# Recognition of a helical groove on bovine Bcl-2-related protein A1

The binder covers a groove between helices of bovine Bcl-2-related protein A1, where a hydrophobic floor meets a rim of charged side chains. In the starting model, this 65-residue minibinder lays its second helix along the groove, while the following loop and third helix rest alongside.

Target sequence: MTDTEFGYVHGLAEDYLKYVLQIQQPGSKPSKTSRVLQDVASSVQDEVERTLKQCLDKFDVVSVDTARTIFNQVMEKEFEDGIVNWGRIVTIFAFEGILTKKLLGKCIASDMDMCKDISFFVAEFITENTGEWIKQNGGWENGFVKKFETKSGWLTFLEVTGKICETLCRLKQYY

Starting binder sequence: SIEELKKEIDEIFDKLIKVADDPIEKIAIFLKRAVVIVFGDLSEEELKKLLNHFKKLYDEIKKKR

Computed backbone of the complex, before any changes:
């Protein structure tokens, strides 16, 4: 299975949600791609949650269907300018993590079923809207991993993200 | 230059985030900006495209007022 196919992307999205919810799968270890993605996307997720707390608190995520609707609305707006790159793709995983945390404990379905259902519509969006770009830019293993596997690249990302969040917090009176 | 474009994007972003009241749009604007932060490897063409989009979006939001 090539790393740009739906099944591969669905696996990455599901792995991320399991990581966010701290669900352990016995006898299974995440791939290098999943580990790098989890490190980068969780950092972005933490910054978005901290900076946009008031905005995010306005959403009442009570079902997988509600999560799908909000996800699609935000993603359509985010990508409306036609720009695709690894940073934007990372924000997709960060946002699925935010929505799943908000849904946790409110859904009748098991946490595993929730992760599977949410990661499915996330993988649909990634594949349909960014899949060709990913393929043309080295795929996950030769594009994404190579860009983010070194600590210096990851630290640069954190520093820049931290600056913006700090500025927004000072200006928006969320202290 | 790329640095000038990044500076202009930061300036319009600060204005835009203050006037965007819709939660969906505010989140989307923040996520769009992450591109400039995470990957300083955007082409000059991509930076111009984002800057023009933010300016257009700002004008549209103000027009509704």
């Amino acid at each position: 299975m090539t790393d740009t196919e739906f099944g591969y992307v669905h696996g990455l999205a599901e792995d991320y949600l399991k990581y966010v919810l701290q669900i352990q799968q016995p006898g299974s270890k995440p791939s290098k791609t999943s580990r790098v993605l989890q490190d980068v996307a969780s950092s972005v997720q933490d910054e978005v949650e901290r900076t946009l707390k008031q905005c995010l608190d306005k959403f009442d995520v009570v079902s997988v269907d509600t999560a799908r609707t909000i996800f699609n609305q935000v993603m359509e707006k985010e990508f409306e300018d036609g720009i695709v790159n690894w940073g934007r793709i990372v924000t997709i995983f960060a946002f699925e993590g935010i929505l799943t945390k908000k849904l946790l404990g409110k859904c009748i379905a098991s946490d595993m079923d929730m992760c599977k259902d949410i990661s499915f519509f996330v993988a649909e969006f990634i594949t349909e809207n960014t899949g060709e770009w990913i393929k043309q830019n080295g795929g996950w293993e030769n594009g994404f991993v190579k860009k983010f596997e070194t600590k210096s690249g990851w630290l640069t990302f954190l520093e820049v993200t931290g600056k913006i969040c700090e500025t927004l917090c000072r200006l928006k009176q969320y202290y | 230059s790329i640095e000038e474009l990044k500076k202009e994007i930061d300036e319009i972003f600060d204005k835009l985030i203050k006037v965007a009241d819709d939660p969906i749009e505010k989140i989307a604007i923040f996520l769009k900006r992450a591109v400039v932060i995470v990957f300083g490897d955007l082409s000059e063409e991509e930076l111009k495209k984002l800057l023009n989009h933010f300016k257009k979006l700002y004008d549209e939001i103000k027009k509704k007022r």

Every structure here is predicted, and every verdict on binding is computed from those structures rather than measured. Each variant is made from, and compared with, the best design so far, called the parent.

## The charged rim and the groove floor

The first variant combines Ile24→Val, Lys32→Asn and Glu46→Asp. Binder Ile24 rests on target Phe59, Gln73 and Val74, Lys32 forms a salt bridge with target Glu80, and Glu46 grazes target Ile83. Together the changes have a neutral influence on predicted binding, and the parent stays. The binder shifts, but Val24 keeps the same partners, and hydrogen bonds from Asn32 to target Arg88 and the Glu78 backbone may offset the lost bridge.

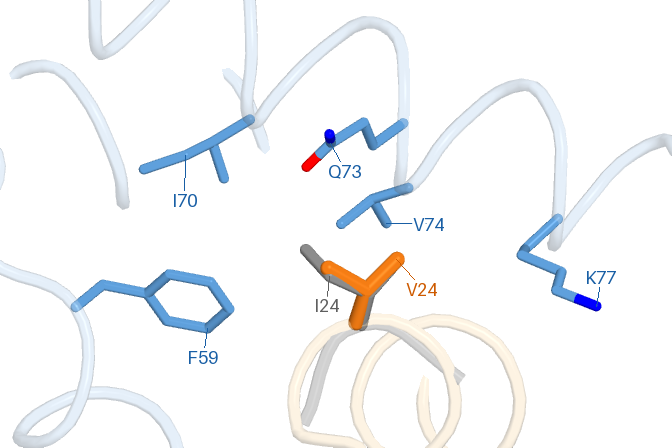
Ile24→Val beside target Phe59, Gln73 and Val74, with the old side chain gray, the new one orange and target residues blue. Each close-up shows one of several predicted models, with close polar atoms joined by dashes; some don't hold up in repeat predictions, and the text doesn't count them.

Lys32→Asn is next joined by Ala28→His and His53→Lys. Binder Ala28 lies against target Lys77 and Glu78, while His53 hydrogen-bonds to target Glu80. This binder is predicted to fall far short of the parent. His28 bonds to target Glu78, and Lys53 pairs with target Asp81 but approaches target Arg88. Charge repulsion and added bulk may both contribute.

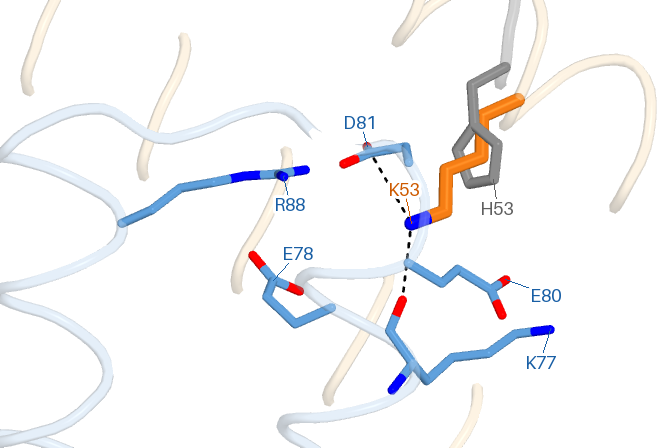
His53→Lys near target Glu80, Asp81 and Arg88.

Another variant pairs Lys32→Asn with Val38→Arg, replacing a valine that touches target Phe157 from the end of the second helix. The modelled complex is slightly less stable. Arg38 gains a salt bridge to target Glu47, but the binder shifts and its Phe30 leaves target Val48 and Thr51, perhaps outweighing that gain.

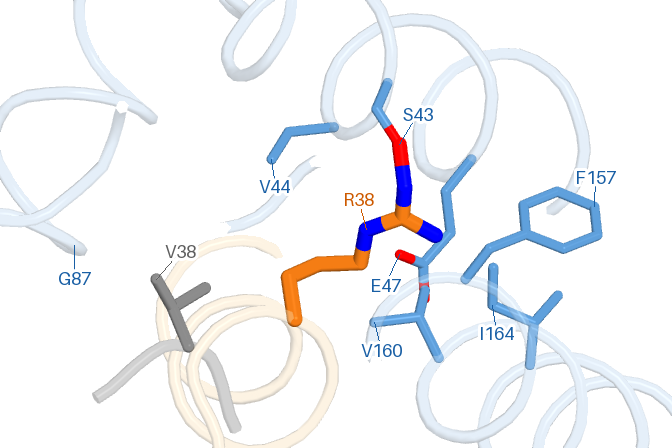
Val38→Arg among target Ser43, Glu47 and Phe157.

Ile27→Val shortens a side chain nestled among target Leu52, Cys55, Leu56, Phe59, Val74 and Phe95, while Leu50→Tyr enlarges a third-helix contact with target Ile83. The pair strongly disfavors predicted binding. Val27 reaches only target Phe59 and Phe95, and Tyr50 keeps the leucine's partner. Looser packing in this combination or the tyrosine's bulk could be responsible.

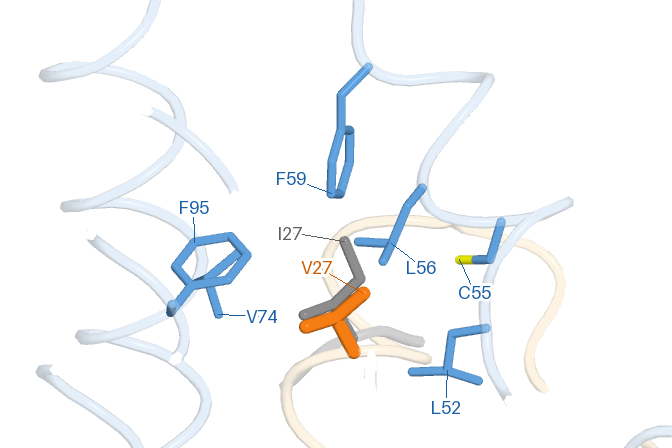
Ile27→Val amid target Leu52, Phe59, Val74 and Phe95.

Val35→His and His53→Tyr alter residues that meet target Arg88 and Glu80, respectively. The resulting binder underperforms the parent in the prediction. Both new rings hydrogen-bond to those partners, yet binder Lys32 loses its salt bridge and Leu31 leaves target Thr91. Larger side chains may disturb their neighbours here.

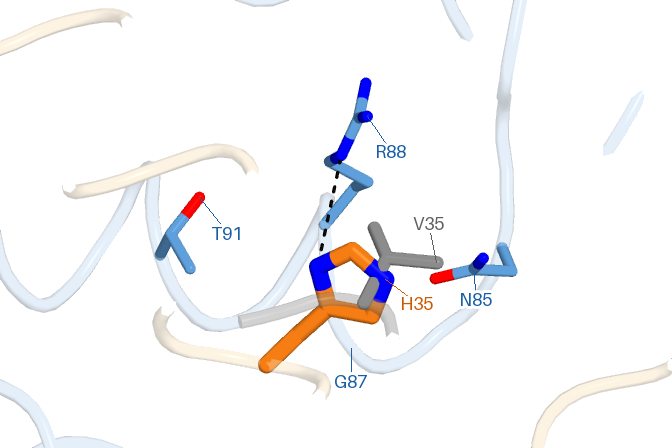
Val35→His beside target Gly87, Arg88 and Thr91.

Lys32→Asn returns with Gly40→Asp, at a loop position lacking a steady partner. Following these changes, the complex is predicted to be less stable. Asp40 pairs with target Lys151 and Lys163, but the binder moves, separating its Phe30 from target Val48 and its Val38 from target Phe157. The new ion pairs apparently do not repay what is lost.

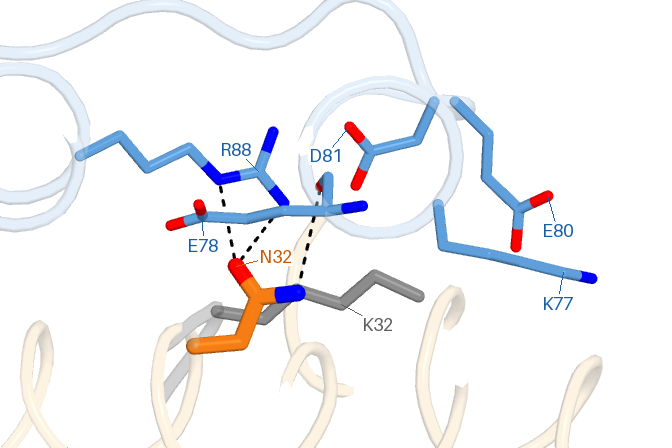
Lys32→Asn near target Glu78, Glu80 and Arg88.

Lys32→Ala removes the side chain that links to target Glu80 and the Lys77 backbone, and Leu50→Tyr accompanies it beside target Ile83. These changes heavily disfavor computed binding. The binder cannot be placed reliably, so contacts offer no explanation, although both variants carrying Tyr50 fare very poorly.

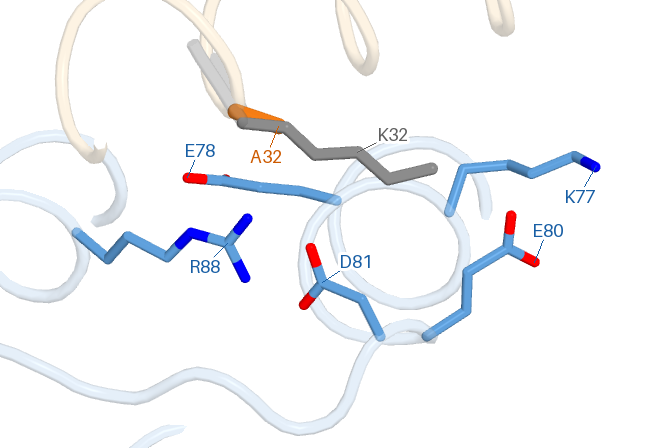
Lys32→Ala with target Lys77, Glu78 and Glu80.

Lys32→Gln, at the same rim site, comes with Ile37→Ala, where the isoleucine only brushes target Phe157. This binder is predicted to perform like the parent and is not kept. Gln32 bonds to the backbones of target Lys77 and Glu78, and Ala37 makes a backbone hydrogen bond with target Phe157. A long, neutral hydrogen-bond donor seems able to replace lysine in this setting.

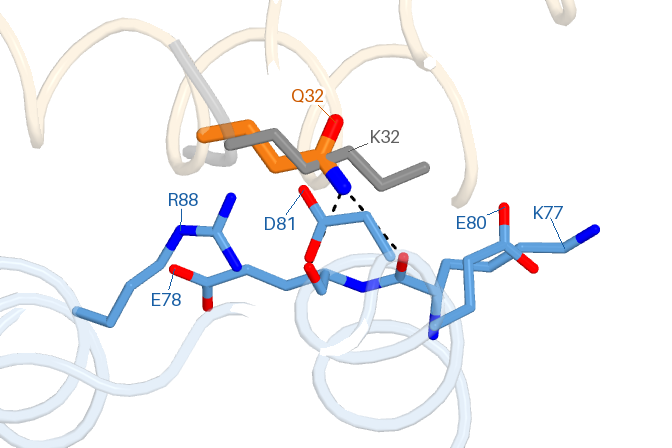
Lys32→Gln beside target Lys77, Glu78 and Arg88.

## The ends of the groove and the binder loop

Lys18→Ile changes a first-helix residue that skims target Leu171, and Ile24→Tyr changes the contact with target Phe59, Gln73 and Val74. The computed complex is less stable. Ile18 meets target Leu171 and Tyr175, while Tyr24 extends to target Ile70 and Lys77. These broader contacts do not explain the decline.

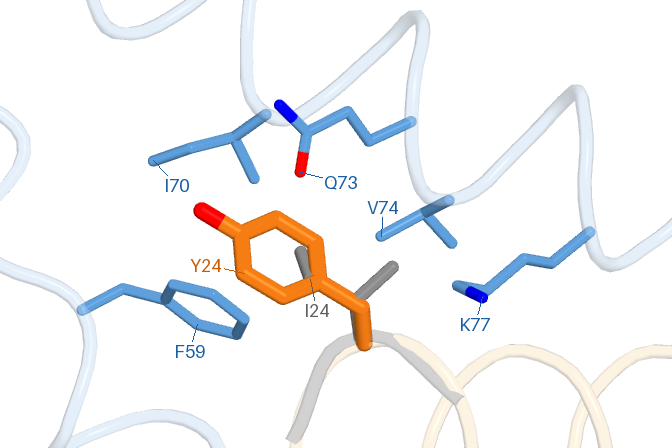
Ile24→Tyr among target Phe59, Ile70, Val74 and Lys77.

Val38→Thr and Leu50→Val replace the residues lying on target Phe157 and Ile83. Together they disfavor predicted binding. Both contacts survive, and Thr38 also reaches target Val160 and Thr161. A hydroxyl in largely nonpolar surroundings, or a shorter side chain at binder position 50, may carry a cost.

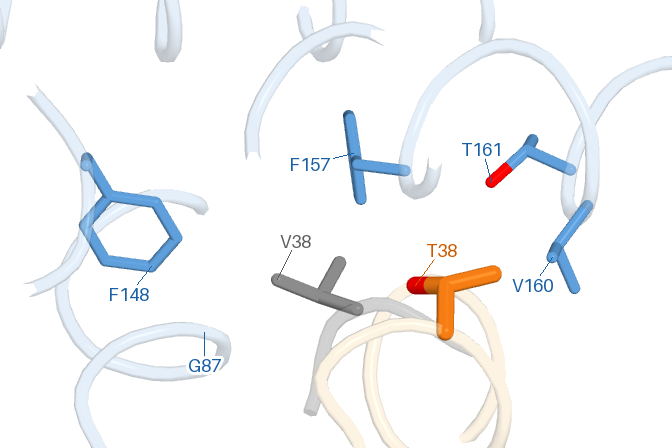
Val38→Thr near target Phe157, Val160 and Thr161.

Ile24→Val, beside target Phe59, is now combined with two loop changes, Gly40→Asp and Leu42→Tyr. The glycine has no lasting contact, and the leucine scarcely reaches target Asn85. The binder bearing all three is predicted to outperform the parent and replaces it. Tyr42 leans on target Ile83 and hydrogen-bonds to target Arg88, whereas Val24 keeps the same neighbours and Asp40 finds no steady partner. The tyrosine plausibly anchors the loop, though its effect is not isolated.

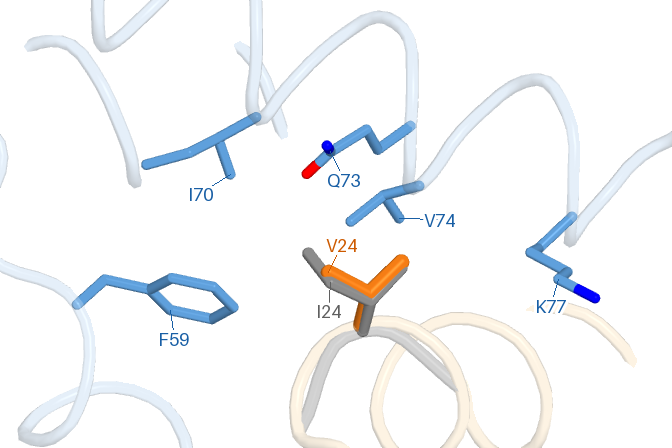
Ile24→Val against target Phe59, Gln73 and Val74.

## Along the central helix

Ala34→Leu and Val38→Arg lie a turn apart, the alanine making no steady contact and the valine touching target Phe157. The modelled complex becomes more stable, and both changes carry forward. Arg38 retains the valine's partner and adds a salt bridge to target Glu47, while Leu34 lightly touches target Val44, Glu47 and Val48. The bridge probably helps, but it also appears in the slightly poorer variant with Asn32, so its value seems to depend on context.

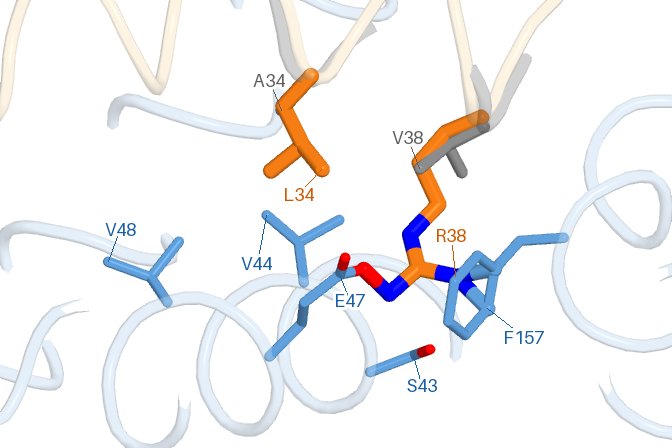
Val38→Arg and Ala34→Leu beside target Val44, Glu47, Val48 and Phe157.

Val35→Gln alters the contact with target Gly87 and Arg88, and Arg38→Leu replaces the partner of target Glu47. This binder is expected to underperform the parent. Gln35 bonds to target Glu78 and Leu38 finds nonpolar neighbours, but the salt bridge disappears and binder Ile27 withdraws from target Leu56 and Phe95. Either loss could matter.

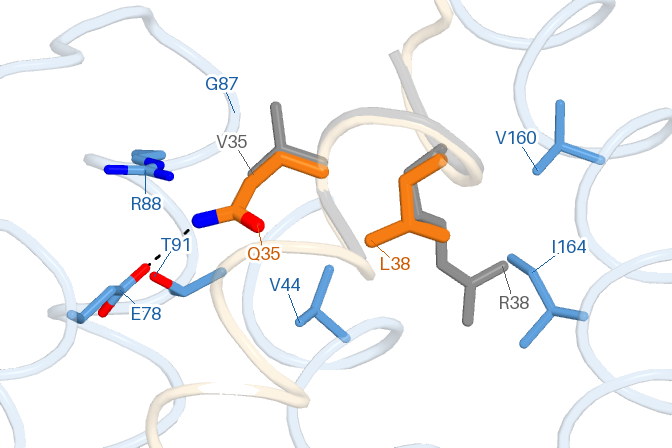
Arg38→Leu and Val35→Gln with target Val44, Glu78, Arg88 and Ile164.

Val24→Ile restores the original residue beside target Phe59, while Arg38→Tyr exchanges the side chain spanning target Glu47 and Phe157. The predicted complex is about equally stable, and the parent stands. Tyr38 hydrogen-bonds to target Glu47 and nestles against target Trp154, Leu155, Leu158 and Leu168, which may compensate for the ion pair.

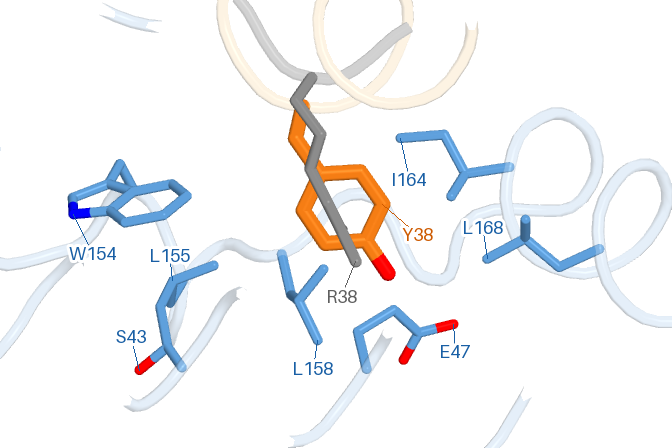
Arg38→Tyr among target Glu47, Trp154, Leu155 and Leu158.

Val19→Ile changes a first-helix position with no steady target contact, and Ile27→Val trims the residue seated on the hydrophobic floor. The pair slightly favors predicted binding and is kept. Ile19 still lacks a partner, while Val27 gives up target Cys55 and Leu56 but holds target Leu52, Phe59, Val74 and Phe95. The contacts leave the small gain unexplained, but the earlier setback with Val27 probably owes more to Tyr50 or the different parent than to valine alone.

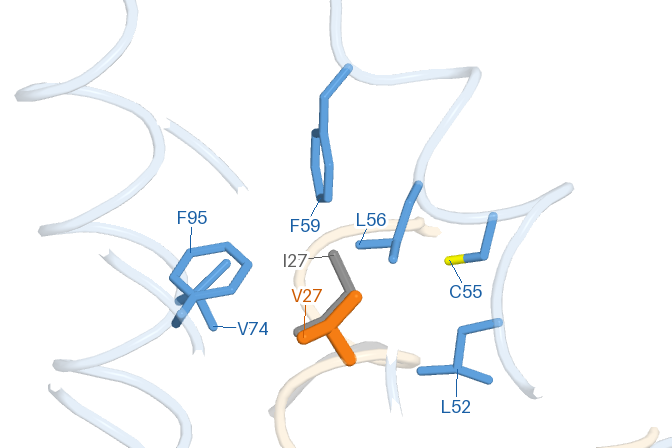
Ile27→Val surrounded by target Leu52, Phe59, Val74 and Phe95.

## The interface as a whole

This last variant is the best overall, with a confidently modelled interface and predicted binding far better than at the start. It carries Val19→Ile, Ile24→Val, Ile27→Val, Ala34→Leu, Val38→Arg, Gly40→Asp and Leu42→Tyr.

Final binder sequence: SIEELKKEIDEIFDKLIKIADDPVEKVAIFLKRLVVIRFDDYSEEELKKLLNHFKKLYDEIKKKR

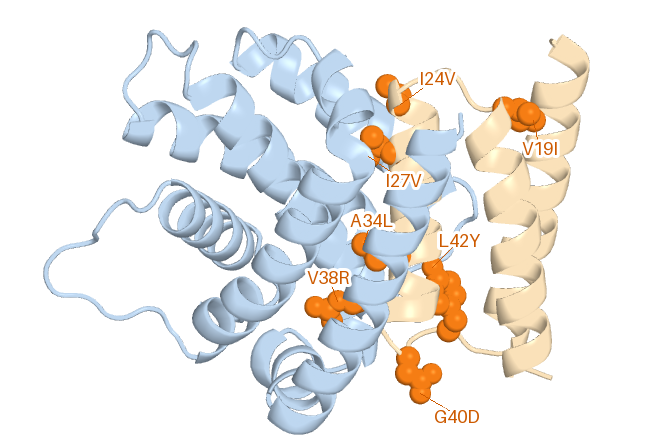
The final complex, with the target pale blue, the binder pale orange and side chains that differ from the start as orange spheres.

The predictions favor a nonpolar binder face along the groove: valine or isoleucine at 24 and 27, compact residues at 28 and 35, and the unvaried Phe30, Leu31 and Phe39. Around it they favor a hydrogen-bond donor at 32, histidine at 53 facing target Glu80, arginine or tyrosine at 38 reaching target Glu47, and tyrosine at 42 beside target Ile83 and Arg88.

They disfavor combinations that put tyrosine at 24 or 50, larger polar residues at 28 or 35, alanine at 32, or lysine at 53 near target Arg88. Because every variant carries more than one change, each of these preferences remains an inference.